# Recognition of a GntR-family regulator by a nanobody

A surface that mixes nonpolar side chains with charged ones poses a double problem: a binder must cover the oily parts while compensating the polar groups for the water they lose. The site studied here, on the Actinomycetes DNA-binding transcriptional regulator YhcF, was of this kind, with phenylalanine, histidine and aliphatic residues lying among carboxylates.

Target sequence: MNEDAGPIFRQVAAEIENAIVDGSLAEESQAPSSNELAAFHRINPATAAKGLNQLVADGVLTKRRGVGMFVATGAREQLLKRRRGEFADQYVRPLMTEAQKLGISAGELAAMIDDWTNQR

Starting nanobody: QVQLVESGGGLVQAGGSLRLSCVVSGSFWFLYSKGWYRQAPGKQRELVAAITRGGITKYVDSVKGRFTISKDNAKKTVYLQMNSLKPEDTADYFCNLTATSINRRSVWGQGTQVTVSS

Predicted complex (target, then binder):
């Protein structure tokens, strides 16, 4: 159980988003139902439903009345643009703040990044 | 609910190649990380290779450069290409699906025997 990663309904939503981003859940395909996700994860159906409804509110999923929820057309690109836009604040700003505290120069930081890129 | 069908094992001479396949049925393919494990007689089951939903791979050191894990999302199939086989690779090979992001879920195949003769 991974409750330290935030509320479970958020983890449900994040899991579906990650699958859309990595291509394993295709745009316009049907998402699992709240009951299916609840059974799979062994969680409360209301919690699974809350996660899926957040994705509908975000425009990542669409409801088709009487059928279920589907990945919205363009959802993958929308999610990628959002995550790229957040990248600087979530990752680069903390990185640069810590580098300044430790006295790591821009040249040293660039070398660290280059070393990482070449290790694959 | 989830079914695994493994194939591709057999007897092969050292230096040879085999390709293992694991076909997955069911609705939740995209939620699992996929992996191959092996177990030689009298030994504990060990990870051989894993691939995340996003395609990031991991290998045990003894097979790096010789084995390649891959997946086909459309066919819901995970593969293990095994090249330059050694007698030490002789084992039962098991397909495994694992989802751990919320609660741990793990599904095992029945295994396929690989025998590498010298």
């Amino acid at each position: 159980m991974n409750e330290d990663a935030g509320p479970i309904f958020r983890q449900v939503a994040a899991e579906i988003e990650n699958a859309i981003v990595d291509g394993s859940l295709a745009e316009e395909s049907q998402a699992p139902s709240s009951n299916e996700l609840a059974a799979f994860h062994r969680i409360n159906p209301a919690t699974a439903a809350k996660g899926l409804n957040q994705l509908v509110a975000d425009g990542v999923l669409t409801k088709r009345r009487g059928v279920g929820m589907f990945v919205a057309t363009g959802a993958r690109e929308q999610l990628l643009k959002r995550r790229r836009g957040e990248f600087a604040d979530q990752y680069v700003r903390p990185l640069m703040t810590e580098a300044q505290k430790l006295g790591i120069s821009a040249g040293e930081l660039a070398a660290m990044i280059d070393d990482w890129t070449n290790q694959r | 609910q989830v079914q695994l069908v493994e194939s591709g094992g057999g007897l092969v001479q050292a230096g040879g190649s085999l390709r293992l396949s694991c076909v997955v049925s069911g609705s939740f393919w995209f939620l699992y990380s996929k992996g191959w494990y092996r177990q030689a007689p009298g030994k504990q089951r060990e990870l051989v290779a894993a691939i995340t939903r996003g395609g990031i791979t991991k290998y045990v050191d003894s097979v790096k450069g010789r084995f390649t894990i891959s997946k086909d999302n459309a066919k819901k199939t995970v593969y293990l290409q095994m090249n330059s086989l050694k007698p030490e690779d002789t084992a039962d090979y098991f397909c495994n699906l694992t989802a751990t992001s919320i609660n741990r879920r793990s599904v095992w195949g029945q295994g396929t025997q690989v025998t590498v003769s010298s």

Numbering is sequential along each chain and follows no antibody scheme. Every structure and binding verdict here came from computation, with no experiment behind it.

At the start, the binder's CDR1 lay across helical and loop residues of the target, including I16, L25, P32 and F40, while CDR3 reached target E15, F40 and H41. Each trial made changes to the best binder so far, called the reference, and was compared with it.

## Trial 1: F30Y and L31N

In CDR1, F30 rested against target I16, A19, S24, L25 and P32, and L31 against target E15 and F40. With F30Y and L31N, predicted affinity was compromised, and the starting design remained the reference. The variant could not be placed reliably. Added polarity in a largely nonpolar contact may have been responsible, though the trial did not separate the changes.

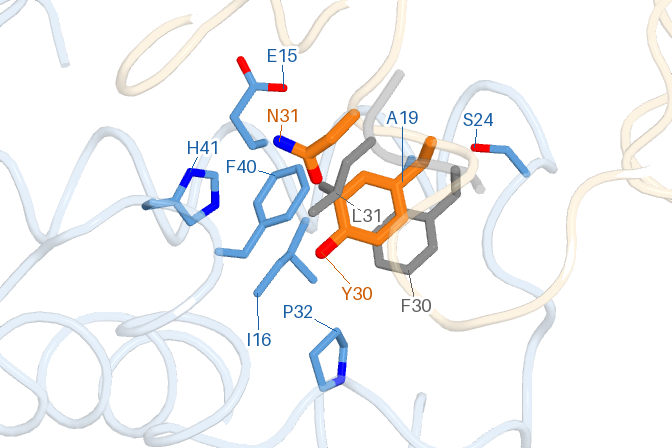
F30Y and L31N near target E15, I16, P32 and F40, with old side chains gray, new ones orange and target residues blue. Each close-up shows one of several predicted models, with close polar atoms joined by dashes; the discussion ignores those that don't recur across predictions.

## Trial 2: I56T and N103S

I56 in CDR2 had no persistent contact, while N103 in CDR3 lay against target H41 and hydrogen-bonded to its backbone. The predicted consequence of I56T and N103S for complex formation was a gain, and both entered the reference.

S103 bonded to the H41 side chain, which perhaps suited serine's shorter reach. The binder also shifted: its S27 met target Q30 and A31, while its F30 left target I16, A19 and P32. Neither change could be credited alone.

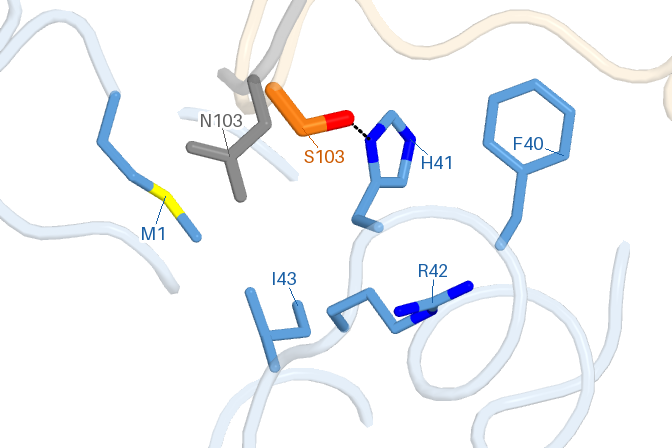
N103S beside target F40, H41 and R42.

## Trial 3: F28G and R105K

F28 in CDR1 nestled among target P32, E36, L37 and F40. R105 in CDR3 bonded to the backbone of target F40 and touched F40, H41 and the like-charged R42. The F28G, R105K variant was predicted to be a severely impaired binder and was dropped. No dependable pose emerged. Removing a well-surrounded ring and loosening the loop with glycine seemed the likelier cause.

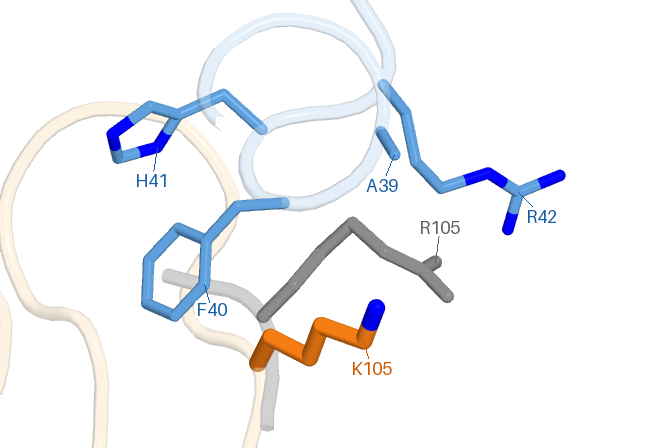
R105K beside target A39, F40, H41 and R42.

## Trial 4: S33N and R53Q

S33 in CDR1 had no regular partner, whereas R53 in CDR2 formed a salt bridge with target D22 and touched A19 and S24. Predicted affinity with S33N and R53Q was badly compromised, so the reference stood. The binding geometry was unresolved, but neutral glutamine could not have kept the salt bridge, a plausible cost.

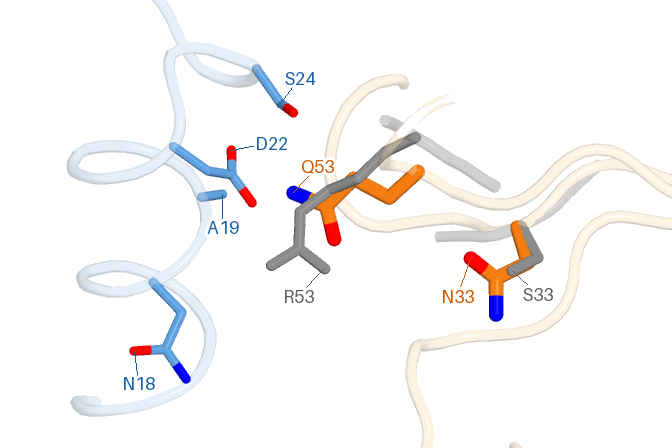
R53Q and S33N laid onto the earlier design's pose, near target N18, A19, D22 and S24.

## Trial 5: F30Y and A99S

Binder F30 now touched target S24 and L25, and A99 in CDR3 touched target F40. F30Y with A99S made no appreciable difference to modelled complex formation, and neither was kept. Both positions held their contacts, and S99 added a hydrogen bond to target E15. That bond may only have repaid the cost of taking water from its partners.

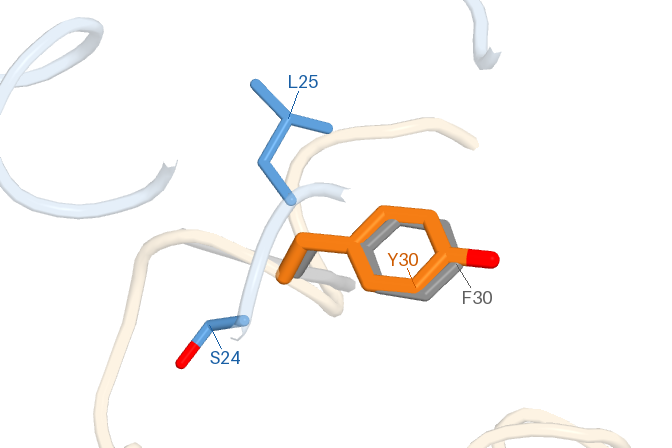
F30Y beside target S24 and L25.

## Trial 6: R104P and R105K

In CDR3, R104 had no lasting contact, while R105 lay along target F40, H41 and R42. The computed verdict on R104P with R105K was an impaired binder, and the pair was discarded. K105 kept the backbone bond to F40 but no longer rested against H41 or R42, and the pose moved. Proline may have constrained the loop unfavorably, although its effect was not isolated.

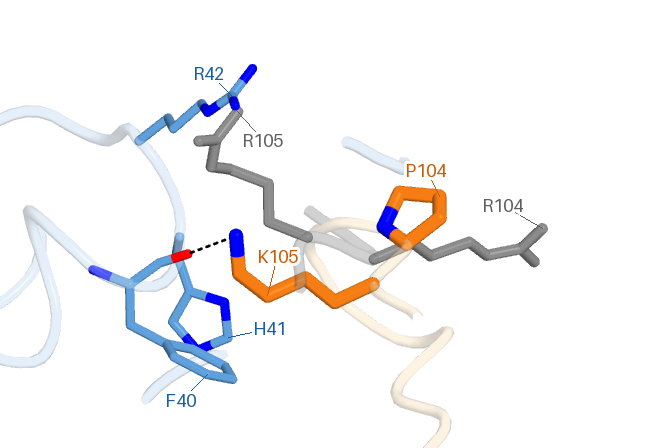
R104P and R105K near target F40, H41 and R42.

## Trial 7: S103G and V107P

In CDR3, S103 bonded to target H41 and V107 leaned on target F40. S103G and V107P lowered predicted affinity and were not retained. Neither new residue held a contact, and binder A99 also lost F40. A new salt bridge from binder R53 to target E15 apparently did not make up for the looser CDR3.

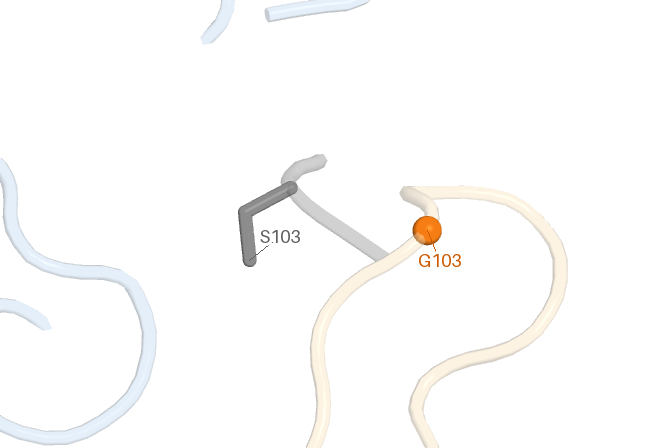
S103G, with the old binder laid onto the new pose and no target residue close enough to draw.

## Trial 8: R53H and R105Y

Binder R53 paired with target D22, and binder R105 bonded to the backbone of target F40. R53H with R105Y brought a large predicted loss in complex formation, leaving the reference unchanged. No trustworthy placement was found. The rings probably lacked the reach and hydrogen-bonding geometry of arginine, though either change could have dominated.

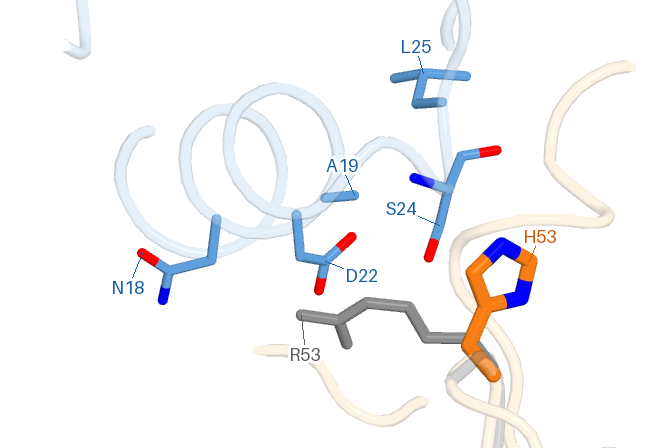
R53H laid onto the earlier design's pose, near target A19, D22 and S24.

## Trial 9: S27L and R53K

S27 in CDR1 bonded to the backbone of target Q30 and touched A31 and P32, while binder R53 bridged to target D22. The S27L, R53K variant was modelled as a poorer binder and set aside. In a shifted pose, L27 met target E36 and K53 only grazed D22. Leucine had no hydroxyl to offer, and positive charge alone seemed insufficient to preserve the bridge.

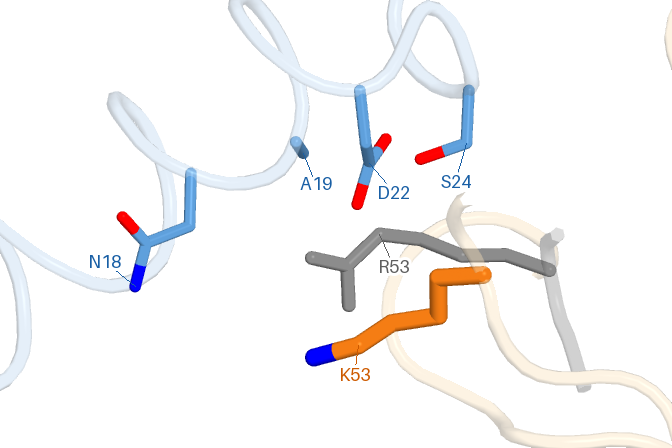
R53K beside target N18, A19, D22 and S24.

## Trial 10: Y32F and S101G

Y32 in CDR1 bonded to target E15 and H41 and lay against F40; S101 in CDR3 also bonded to E15. Predicted affinity with Y32F and S101G was essentially unaltered, and the reference stayed.

F32 kept F40, G101 merely brushed target N2, and the hydroxyl bonds disappeared. Binder F30 regained target I16, A19 and P32 as binder S27 disengaged. Either the lost bonds were worth little or the recovered packing offset them.

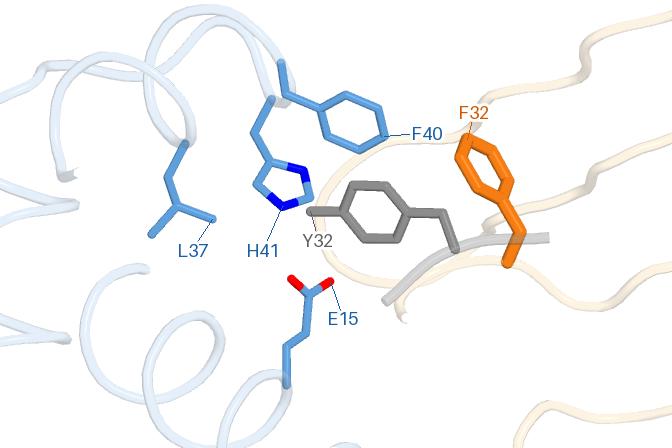
Y32F beside target E15, L37, F40 and H41.

## Trial 11: Y32W and R53N

Binder Y32 still linked target E15 and H41, and binder R53 held target D22. For Y32W with R53N, the prediction was an impaired binder, which was not kept. The pose shifted, W32 retained only target F40, and N53 made glancing contacts around D22. Losing polar anchors at both positions offered a reasonable explanation.

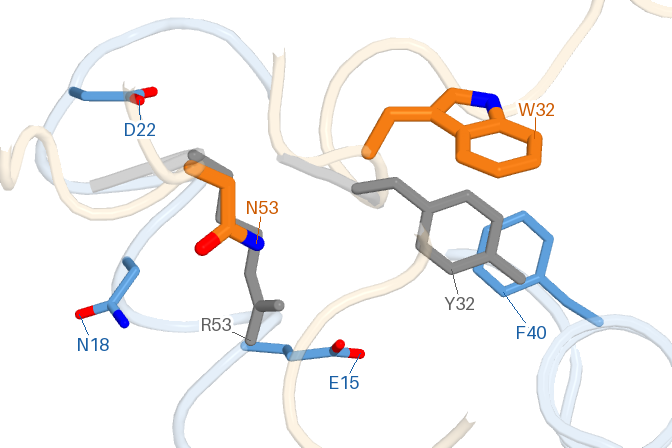
Y32W and R53N near target E15, N18, D22 and F40, with the old binder laid onto the new pose.

## Trial 12: R53Q and A99S

Binder R53 engaged target A19, D22 and S24, and binder A99 touched target F40. R53Q with A99S meant a loss for computed complex formation, and the reference held. The binder moved, Q53 formed no salt bridge, and S99 stayed on F40. Because A99S had been tolerated in trial 5, suspicion fell on the loss of arginine.

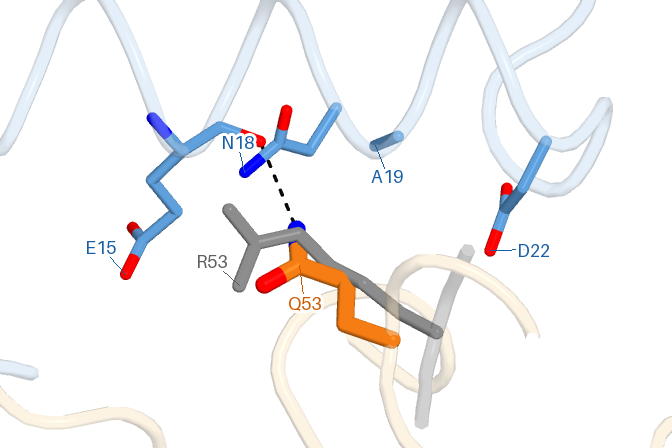
R53Q near target E15, N18, A19 and D22, with the old binder laid onto the new pose.

## Trial 13: A99Y and S106E

In CDR3, the methyl group of A99 reached only target F40, and S106 had no stable partner. The computed verdict on A99Y with S106E was an improved binder, which became the reference.

Y99 spanned target E15, F40 and H41, while E106 remained unengaged. Binder F30 recovered target A19 and P32, and binder S27 left target Q30 and A31. The larger ring probably filled space that alanine had left open, though an indirect contribution from E106 could not be excluded.

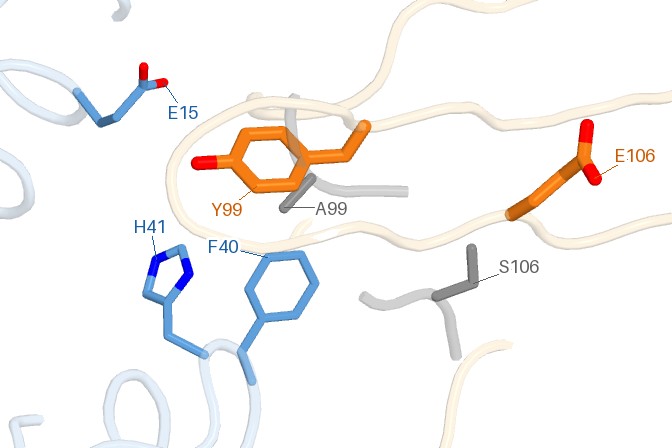
A99Y and S106E with target E15, F40 and H41.

## Trial 14: Y99N and R105K

Binder Y99 covered target E15, F40 and H41, and binder R105 bonded to the backbone of target A39 and F40. Y99N and R105K sharply reduced predicted affinity and were rejected. N99 bonded to E15 and touched F40 but missed H41, while K105 lost the backbone bonds. A small polar group apparently could not replace the ring's broad surface, and lysine may have added to the cost.

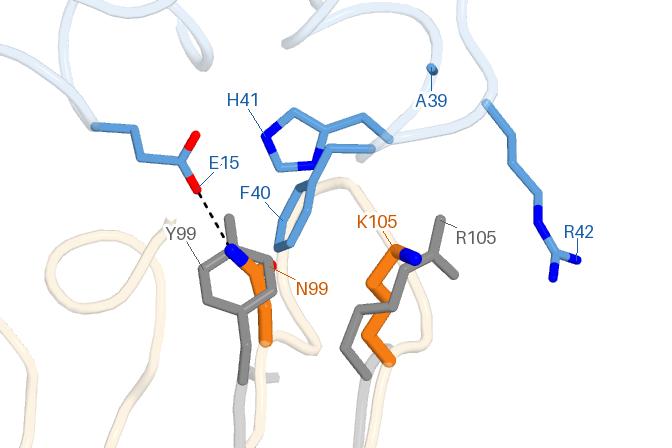
Y99N and R105K near target E15, A39, F40 and H41.

## Trial 15: Y32H and Y99F

Binder Y32 and Y99 shared target F40, with Y99 also touching target E15 and H41. The predicted consequence of Y32H and Y99F for complex formation was a large loss, so both tyrosines stayed. F99 preserved its packing, but H32 lost hold of the target. This pointed toward the smaller, more polar histidine, without ruling out a role for the hydroxyl of Y99.

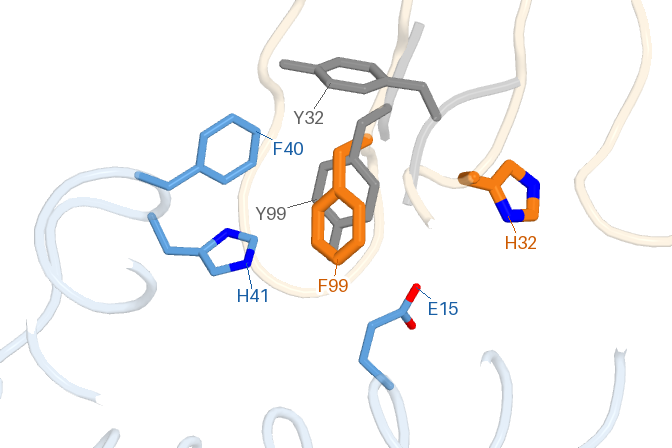
Y32H and Y99F near target E15, F40 and H41.

## Trial 16: W29F and S33N

Neither W29 nor S33 in CDR1 touched the target consistently. The W29F, S33N variant was predicted to be a better binder and became the reference. The new residues were equally unengaged, while binder F30 gained target I16 and binder S101 lost its bond to target E15. The contacts did not clearly explain the gain; an adjustment of loop shape was one possibility.

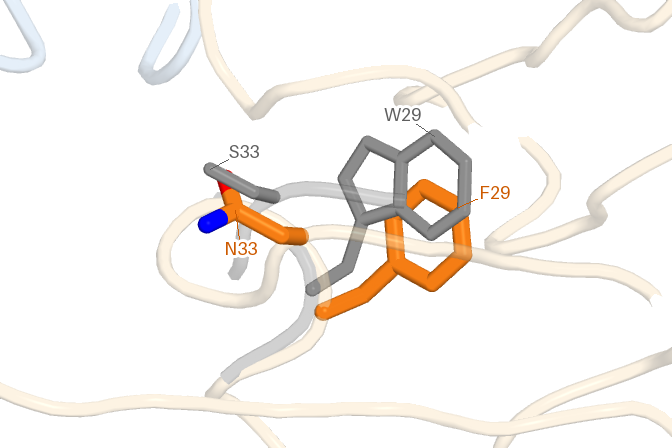
W29F and S33N, with no target residue close enough to draw.

## Trial 17: R104S and R105K

Binder R104 lacked a regular contact, and binder R105 bonded to the backbone of target F40, near target R42. Predicted affinity with R104S and R105K was about the same, and the reference was retained. S104 stayed free, while K105 kept the bond without the close approach to R42. Lysine thus seemed adequate here, suggesting that its companion changes had contributed to the earlier losses.

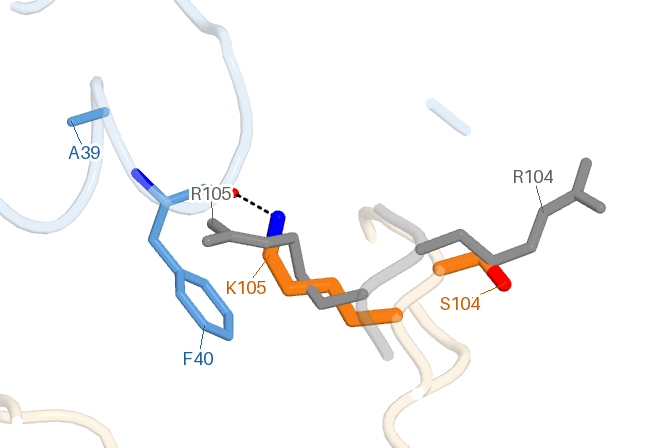
R104S and R105K near target A39 and F40.

## Trial 18: F28E and Y32V

Binder F28 sat among target P32, E36, L37 and F40, and binder Y32 lay against F40. F28E with Y32V caused a large loss in modelled complex formation and was discarded. Both new residues touched F40, but E28 brought its negative charge close to target E36, and binder F30 lost target I16, A19 and S24. Repulsion and reduced aromatic surface probably acted together.

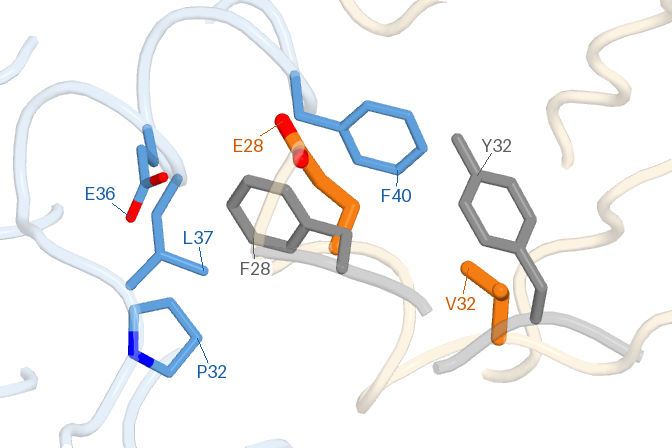
F28E and Y32V near target P32, E36, L37 and F40.

## Trial 19: S27W and R53T

Binder S27 touched target P32 and bonded to E36, while binder R53 paired with target D22. The computed verdict on S27W with R53T was a greatly impaired binder, and neither was adopted. W27 spread over target Q30, A31, P32 and E36, but T53 scarcely reached D22. The broken salt bridge was the likelier cause, although tryptophan's bulk may have carried its own cost.

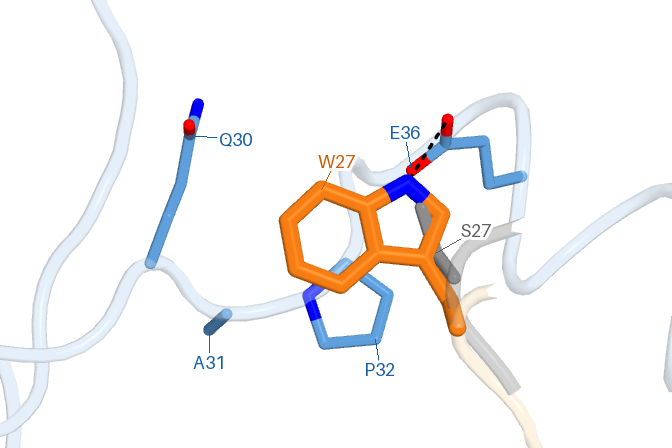
S27W beside target Q30, A31, P32 and E36.

## The resulting design

The best design was the reference from trial 16, carrying W29F, S33N, I56T, A99Y, N103S and S106E. It was predicted to bind far better than the start, with moderate confidence in the modelled interface.

Final sequence: QVQLVESGGGLVQAGGSLRLSCVVSGSFFFLYNKGWYRQAPGKQRELVAAITRGGTTKYVDSVKGRFTISKDNAKKTVYLQMNSLKPEDTADYFCNLTYTSISRREVWGQGTQVTVSS

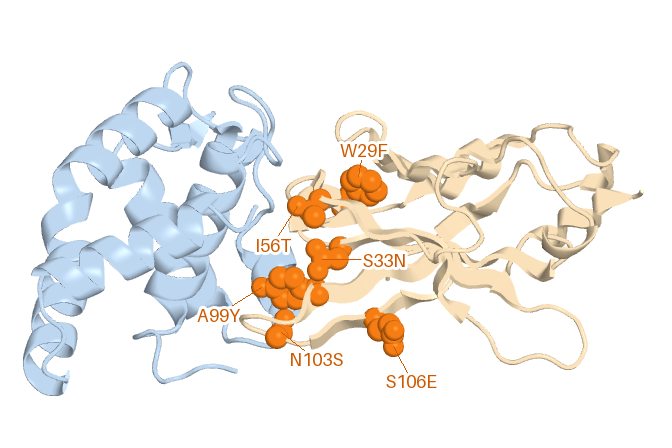
The whole final complex, with the target pale blue, the binder pale orange and side chains that differ from the start as orange spheres.

## What this target wants from a binder

The predictions favored aromatic side chains around target F40: phenylalanine at binder position 28, tyrosine at 99, and tyrosine or, in one background, phenylalanine at 32. Binder L31 and F30 extended this nonpolar cover, with F30 reaching target I16, A19 and L25. Tyrosine was also tolerated at 30.

Among polar contacts, the predictions most consistently favored arginine at binder position 53, opposite target D22. Every variant that replaced it, even with lysine, fared worse, though each carried a second change. The favored designs also had serine at 103, bonded to target H41, and a long hydrogen-bond donor at 105 for the backbone of target F40.

Disfavored variants included those that removed the ring at 28 or put an acid there beside target E36, shrank 32 or 99, made 31 polar, or introduced proline into CDR3. Since all changes came in pairs, these assignments remained inferences. Overall, extra contacts elsewhere did not restore predicted binding once the aromatic packing or the salt bridge to D22 was gone.